# Substitutions in a nanobody against an anti-sigma factor antagonist

The target is an anti-sigma factor antagonist from unclassified Candidatus Gracilibacteria.

Target sequence: MLTHLEIKTAATNTGIKIFTFDGELDETNVDNTFPSIIENIGDFNGAKTLFNLEKLKYLNSKSIGYIADIAQRTEDGNGKFALCNLTPEVNDTLDLVGITSILPVFNSQETALIELSK

Starting nanobody, numbered sequentially: QVQLQESGGGLVQAGGSLRLSCAASGSIDDIVLVDWDRQAPGKQRELVATIIGGVYTRYADSVKGRFTISRDNAKNTVYLQMNSLKPEDTAVYYCNARRLVSRGNVESYWGQGTQVTVSS

A model of the two together, with the target as the first chain:
């Protein structure tokens, strides 16, 4: 039985791709989810990507690894990657692990999109 | 429980290289983040390098371009390759690993440290 997760995709008129997570990321869905996102991004050269986590209730270790992979591929391509709208539990987890001090995290999608447009 | 043991420290002349190892007593597959820190006598502990997952790395400005962090899951080991060493790199080097054990439960593990001494 797969844990519930929906990913909504959007793009701004300036080419920023937005992935909005709704549900939980665990071992039942992580290996289907992130390869599909990587394929959607396609060319990482100059890619600008935002993960909006406003309805993400949980993520596992493997999800964090995939996020790190996407962040590294984006950096290698001289693009920009950010997270926004961390829920309290996800924020606590990423804080304790140390991710929020390393990756860009914003309190709102609006603020994140401004920074990614620069 | 994961136990970490650093090794590979020692005395080296300026300009030399050392490779530090942080070996884990068990699988590191679910270790999310590993840091290398250092502490010189009379100074505060300082973050040197970070690896997230197996791929995303960050470095302190003072070591960027000279040090490389890497991770080998098959050997349950994280490495710090230190090139072009300077006397100011002299310190005890510590590894720290963070594991998401279960929902809402992050554990942190430290090694006991390994001494690096760089002579002029």
């Amino acid at each position: 039985m797969l844990t519930h997760l929906e990913i909504k995709t959007a793009a701004t008129n300036t080419g920023i791709k937005i992935f909005t997570f709704d549900g939980e990321l665990d071992e039942t869905n992580v290996d289907n989810t992130f390869p599909s996102i990587i394929e959607n991004i396609g060319d990482f050269n100059g890619a600008k990507t935002l993960f909006n986590l406003e309805k993400l209730k949980y993520l596992n270790s493997k999800s964090i690894g995939y996020i790190a992979d996407i962040a590294q591929r984006t950096e290698d391509g001289n693009g920009k990657f950010a997270l926004c709208n961390l829920t309290p539990e996800v924020n606590d987890t990423l804080d304790l692990v140390g991710i929020t001090s390393i990756l860009p995290v914003f309190n709102s999608q609006e603020t994140a999109l401004i920074e990614l447009s620069k | 429980q994961v136990q970490l043991q650093e090794s590979g420290g020692g005395l080296v002349q300026a300009g030399g290289s050392l490779r530090l190892s942080c070996a884990a007593s068990g699988s590191i597959d679910d270790i999310v983040l590993v840091d290398w820190d250092r502490q010189a006598p009379g100074k505060q502990r300082e973050l040197v390098a970070t690896i997230i997952g197996g791929v995303y790395t960050r470095y302190a400005d003072s070591v960027k371009g000279r040090f490389t962090i890497s991770r080998d899951n098959a050997k349950n080991t994280v490495y710090l390759q230190m090139n072009s060493l300077k006397p100011e790199d002299t310190a005890v080097y510590y590894c720290n690993a963070r594991r998401l054990v279960s929902r809402g439960n992050v554990e942190s593990y430290w090694g006991q440290g390994t001494q690096v001494t760089v002579s002029s």

All structures and binding effects here are computed, not measured.

## V106T

The binder's Val106, in CDR3, rests against target Leu96 and Val97. Compared with the parent sequence, V106T is predicted to bind about equally well. Threonine has nearly the same branched shape and keeps both contacts, which probably explains the tolerance. The parent sequence stays.

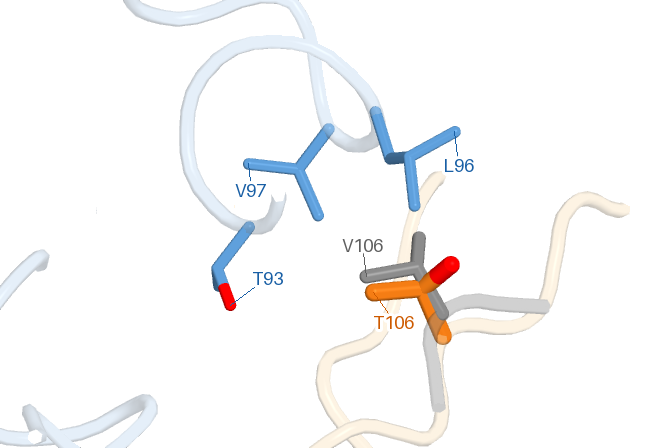
V106T beside target Thr93, Leu96 and Val97, with the old side chain gray, the new one orange and target residues blue. The close-ups each come from a single predicted structure, whose polar contacts are dashed; only those that persist from model to model count as bonds in the text.

## Y56F

Tyr56, in the binder's CDR2, lies across target Ala68, Ala71, Gln72, Ile102 and Leu103. With Y56F, predicted affinity stays where it was. Phenylalanine touches the same largely nonpolar patch, suggesting that the ring matters more than the hydroxyl. Tyrosine is retained.

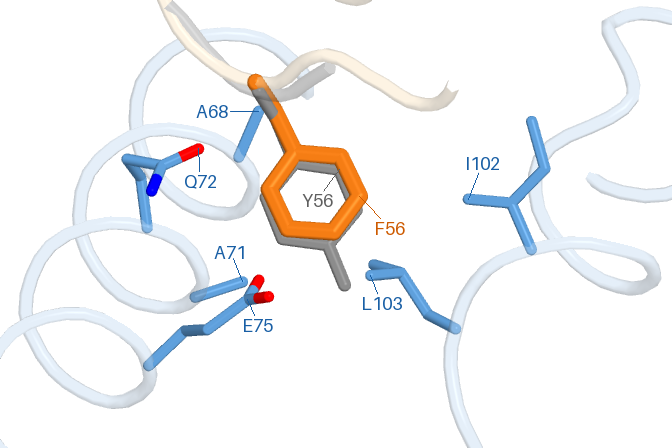
Y56F among target Ala68, Ala71, Gln72, Glu75, Ile102 and Leu103.

## Y56E

Here the ring covering that patch gives way to a carboxylate. Modelled binding with Y56E worsens sharply. Glutamate loses target Ala71, Ile102 and Leu103 and sits near the negative Asp69, while binder Thr50 and Ile52 also leave target Ile102. Lost hydrophobic packing and charge repulsion probably both contribute, and the variant is dropped.

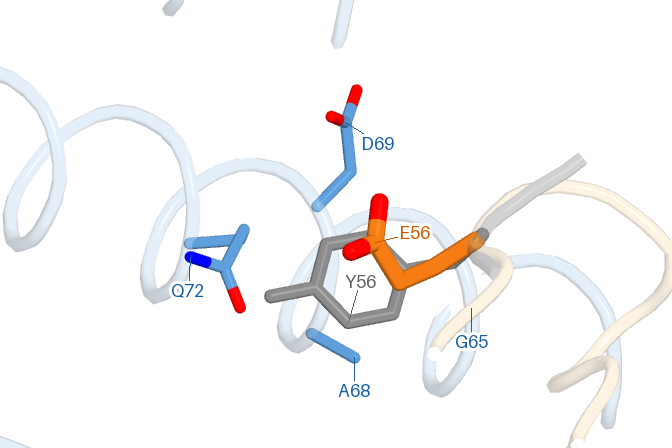
Y56E near target Gly65, Ala68, Asp69 and Gln72, with the old binder laid onto the new pose.

## G54D

The binder's Gly54, in CDR2, has no lasting contact with the target. The predicted change for G54D is an increase in binding. Aspartate makes no lasting contact either, so the contacts don't explain the gain. An effect on loop shape is possible, but that is a guess. G54D joins the parent sequence.

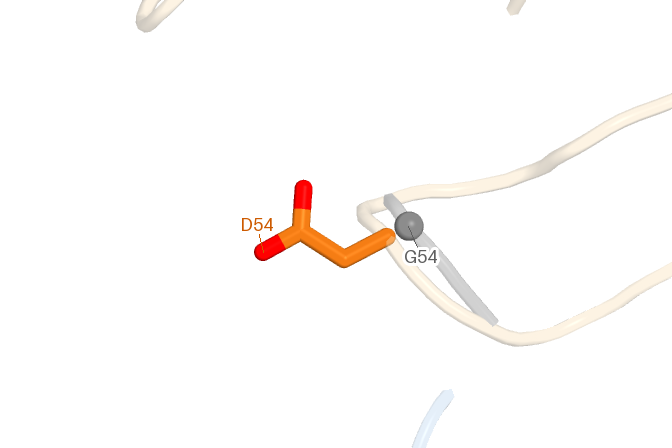
G54D, with no target residue close enough to be drawn.

## R58L

Binder Arg58, also in CDR2, pairs with target Glu75 in the starting model, but in the current parent sequence it just leans on Ile102. R58L is expected to leave binding about as it is. Leucine keeps the Ile102 contact, so the positive charge seems dispensable. Arginine stays.

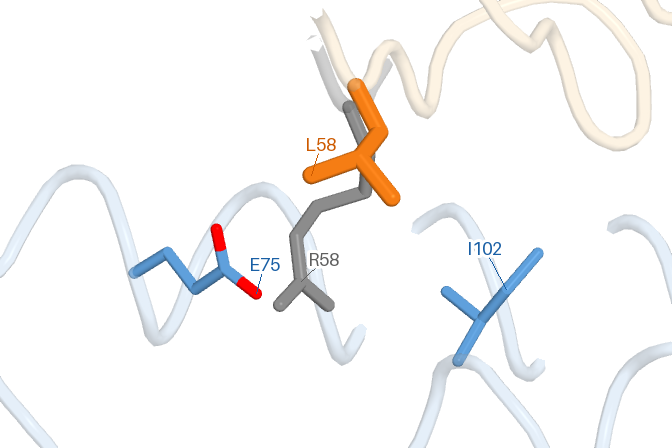
R58L beside target Glu75 and Ile102.

## I52V

The binder's Ile52, in CDR2, fits against target Ala68, Ile99 and Ile102. I52V comes out level with the parent sequence in the prediction. The shorter valine no longer reaches Ile102, and binder Tyr56 loses a hydrogen bond to target Glu75. The remaining hydrophobic contact apparently suffices, but the substitution is not kept.

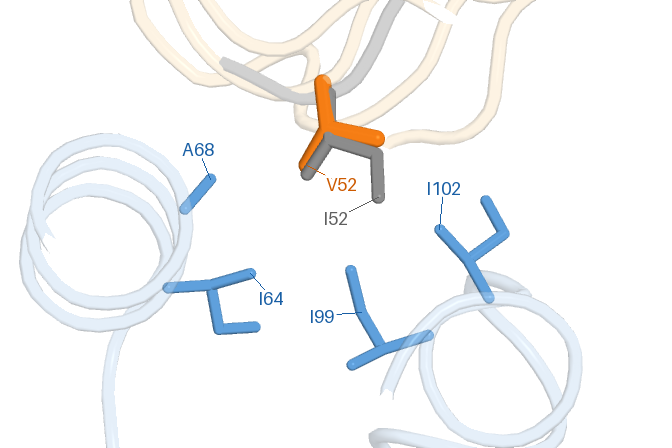
I52V near target Ile64, Ala68, Ile99 and Ile102.

## R98T

Binder Arg98, in CDR3, lies against target Val97 and hydrogen-bonds to its backbone. With R98T, computed affinity falls. Threonine makes no persistent target contact, and binder Val32, Leu33 and Ile52 each lose some packing. Arginine's reach probably helps seat the neighboring loops, and it is retained.

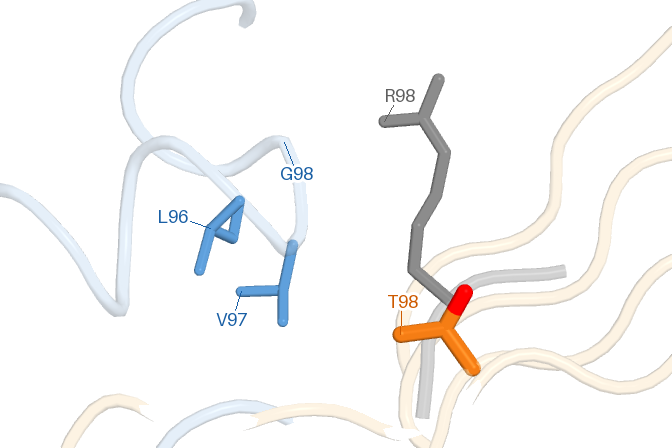
R98T near target Leu96, Val97 and Gly98.

## G104R

Gly104, in the binder's CDR3, only grazes target Glu89. Predicted binding with G104R worsens. That happens even though arginine contacts Glu89, forms a salt bridge with target Asp92 and hydrogen-bonds through its backbone to Thr93. The contacts don't account for the loss; perhaps the loop needs glycine's backbone freedom. Glycine stays.

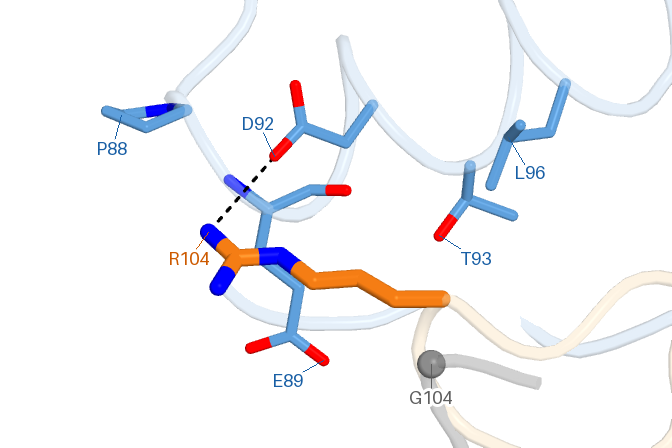
G104R beside target Pro88, Glu89, Asp92, Thr93 and Leu96.

## R103S

Binder Arg103, in CDR3, forms salt bridges with target Glu24 and Glu89, hydrogen-bonds to the Lys57 backbone, and lies along Tyr58 and Glu89. For R103S, the prediction is a decrease in binding. Serine still touches Tyr58 and hydrogen-bonds to Glu89, but loses the salt bridges and the Lys57 bond. Either lost charge or lost bulk could be responsible. The parent sequence is unchanged.

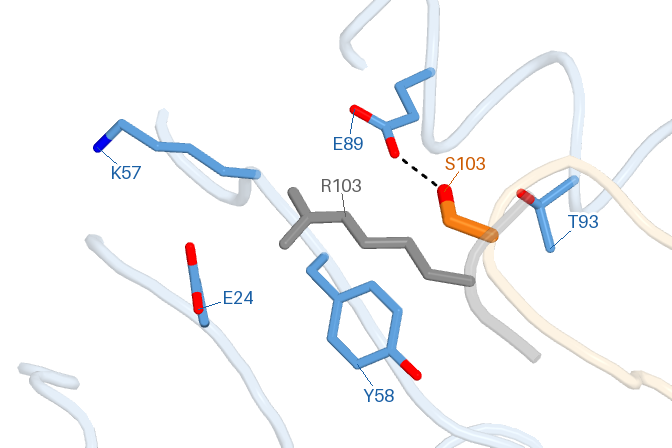
R103S among target Glu24, Lys57, Tyr58, Glu89 and Thr93.

## R103I

This variant replaces the same arginine, with its links to target Glu24, Lys57 and Glu89, by a branched hydrocarbon. R103I is expected to leave binding roughly unchanged. Isoleucine gives up the same polar interactions, but nestles against target Tyr58, Glu89 and Val90. Nonpolar packing can apparently make up for the salt bridges in a way that little serine cannot. Arginine remains in place.

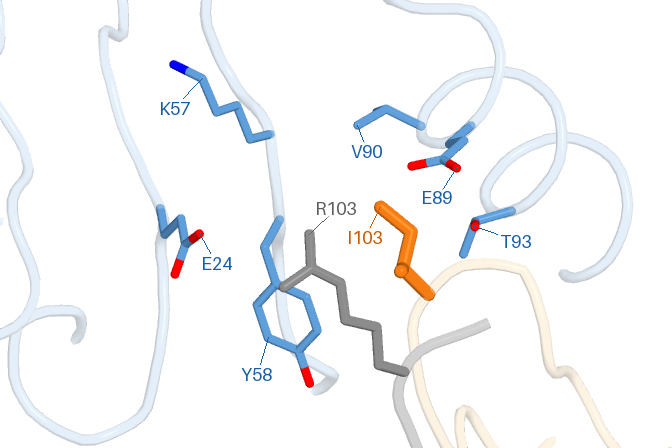
R103I among target Glu24, Lys57, Tyr58, Glu89, Val90 and Thr93.

## I52L

Binder Ile52, which contacts target Ala68, Ile99 and Ile102, is swapped for its isomer. Against the parent sequence, I52L is predicted to bind better. Leucine keeps those contacts and also reaches target Leu103. Elsewhere, binder Arg98 gains a hydrogen bond to the target's Leu96 backbone, while Tyr56 lets go of target Glu75 and Ile102.

Leucine branches farther from the backbone, which likely suits this hydrophobic hollow better. The parent sequence now carries I52L/G54D.

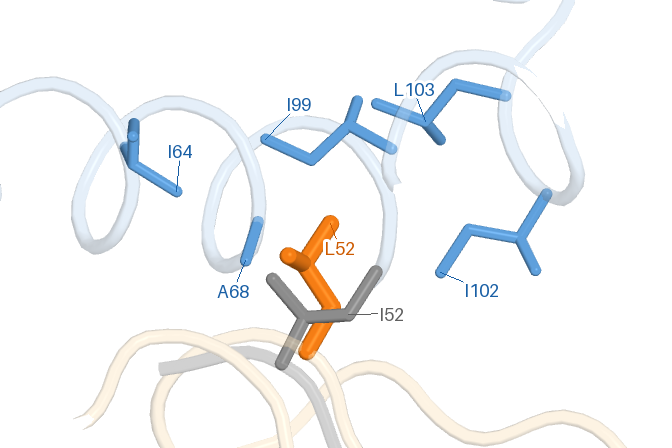
I52L near target Ile64, Ala68, Ile99, Ile102 and Leu103.

## Y56F revisited

In the updated parent sequence, binder Tyr56 covers target Ala68, Ala71, Gln72 and Leu103. With Y56F, modelled affinity stays about where it was. Phenylalanine keeps these contacts and adds Ile102. The hydroxyl again looks optional, and tyrosine is carried on.

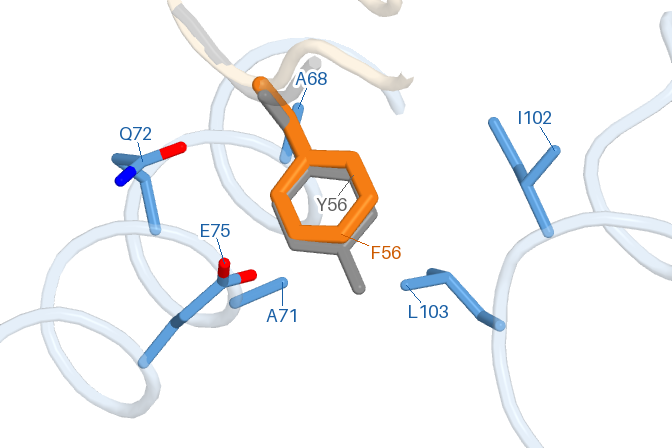
Y56F with target Ala68, Ala71, Gln72, Glu75, Ile102 and Leu103.

## L52Q

Binder Leu52 sits among target Ala68, Ile99, Ile102 and Leu103. Predicted binding with L52Q worsens greatly. Glutamine hydrogen-bonds to the target's Val97 backbone and touches Gly98, Ile99 and Ile102, but abandons Ala68 and Leu103. The new bond probably cannot pay for putting an amide in such a greasy site. Leucine is kept.

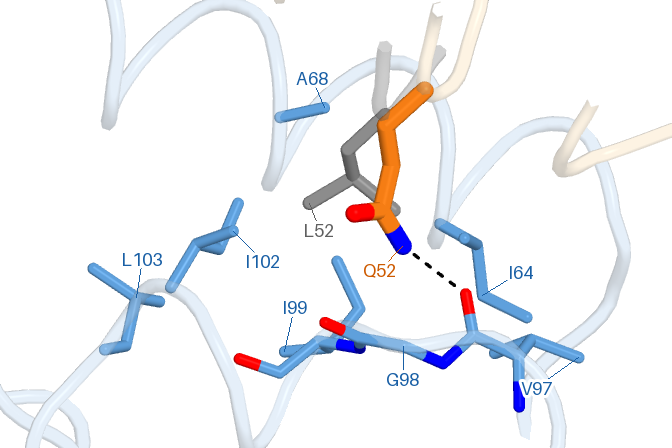
L52Q near target Ala68, Val97, Gly98, Ile99, Ile102 and Leu103.

## L52Y

The same leucine, wedged between target Ala68 and the Ile99 to Leu103 stretch, now becomes an aromatic residue. The computed result for L52Y is a large decrease in binding. Tyrosine touches target Gly98 and Ile102 and hydrogen-bonds to Ser101, but loses Ala68, Ile99 and Leu103. Binder Arg98 also loses its bond to the target's Val97 backbone. The ring is likely too bulky for the hollow, and the variant is discarded.

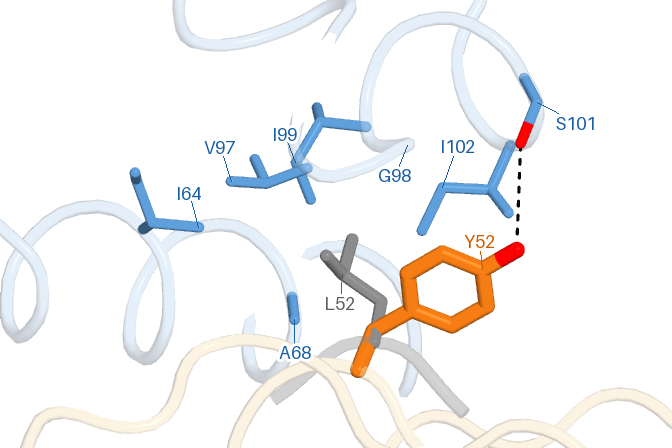
L52Y near target Ala68, Val97, Gly98, Ile99, Ser101 and Ile102.

## Y56E revisited

Glutamate now replaces binder Tyr56 next to Leu52, removing the ring from target Ala68, Ala71, Gln72 and Leu103. Y56E is expected to weaken binding severely. Glutamate touches both alanines and hydrogen-bonds to the Gln72 backbone, but loses Leu103 and approaches target Glu75. In both backgrounds it ends up near an acidic residue, which supports repulsion as part of the cost. Tyrosine stays.

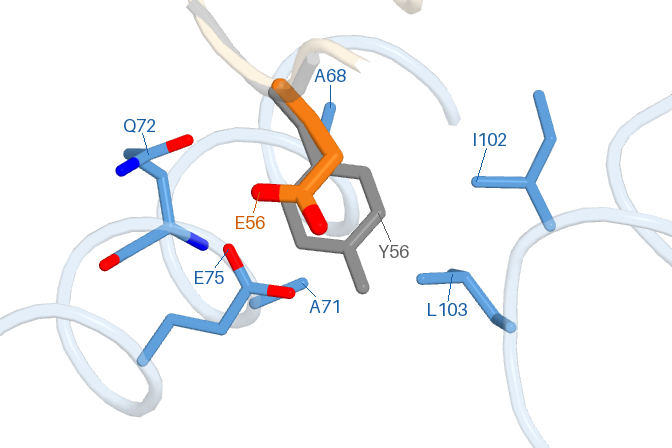
Y56E among target Ala68, Ala71, Gln72, Glu75, Ile102 and Leu103.

## V55P

The binder's Val55, in CDR2, rests on target Gln72. Relative to the parent sequence, V55P is predicted to bind far worse. Proline keeps that contact, and although binder Arg98 loses its bond to the target's Leu96 backbone, the contacts hardly explain so large a drop. Proline restricts the backbone and removes its amide hydrogen, which may strain the loop. Valine is retained.

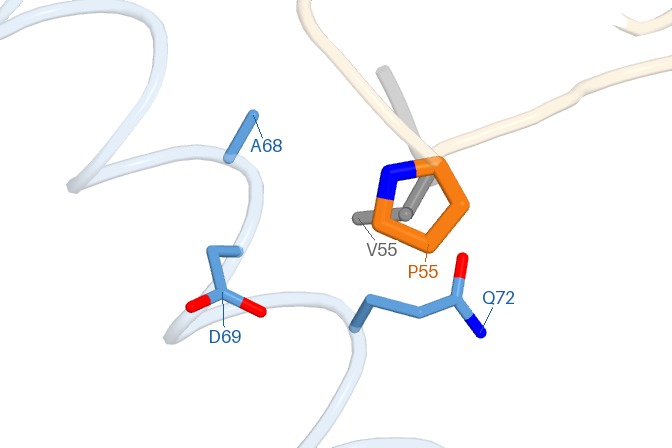
V55P beside target Ala68, Asp69 and Gln72.

## The resulting design

The best design overall is I52L/G54D, predicted to bind far better than the starting nanobody.

Final sequence: QVQLQESGGGLVQAGGSLRLSCAASGSIDDIVLVDWDRQAPGKQRELVATILGDVYTRYADSVKGRFTISRDNAKNTVYLQMNSLKPEDTAVYYCNARRLVSRGNVESYWGQGTQVTVSS

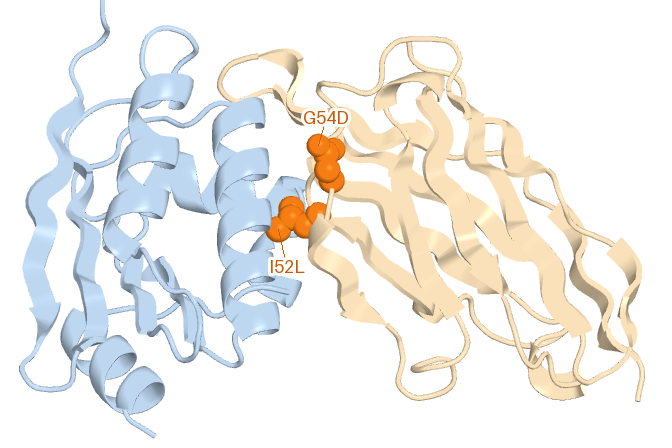
The final complex, with the target pale blue, the binder pale orange and the side chains at positions 52 and 54 as orange spheres.

## What this target wants from a binder

The predictions favor hydrophobic CDR2 side chains against target Ala68, Ala71, Ile99, Ile102 and Leu103. Binder position 52 calls for an aliphatic residue, with leucine ahead of isoleucine and valine. Position 56 calls for an aromatic ring, either tyrosine or phenylalanine. Aspartate is preferred to glycine at 54, for reasons the contacts don't reveal, and 58 accepts arginine or leucine.

Around target Leu96 and Val97, the models favor arginine at binder position 98, reaching the target backbone, and accept valine or threonine at 106. Binder Val32, Leu33 and Leu100 add packing nearby but are untested. Position 103 appears to need either arginine for the target's Glu24 and Glu89, or a nonpolar residue such as isoleucine for Tyr58 and Val90.

The largest predicted penalties come from glutamine or tyrosine at binder position 52, proline at 55 and glutamate at 56. The models also argue against shortening Arg98 to threonine or Arg103 to serine, and against replacing Gly104 with arginine, even though that adds a salt bridge.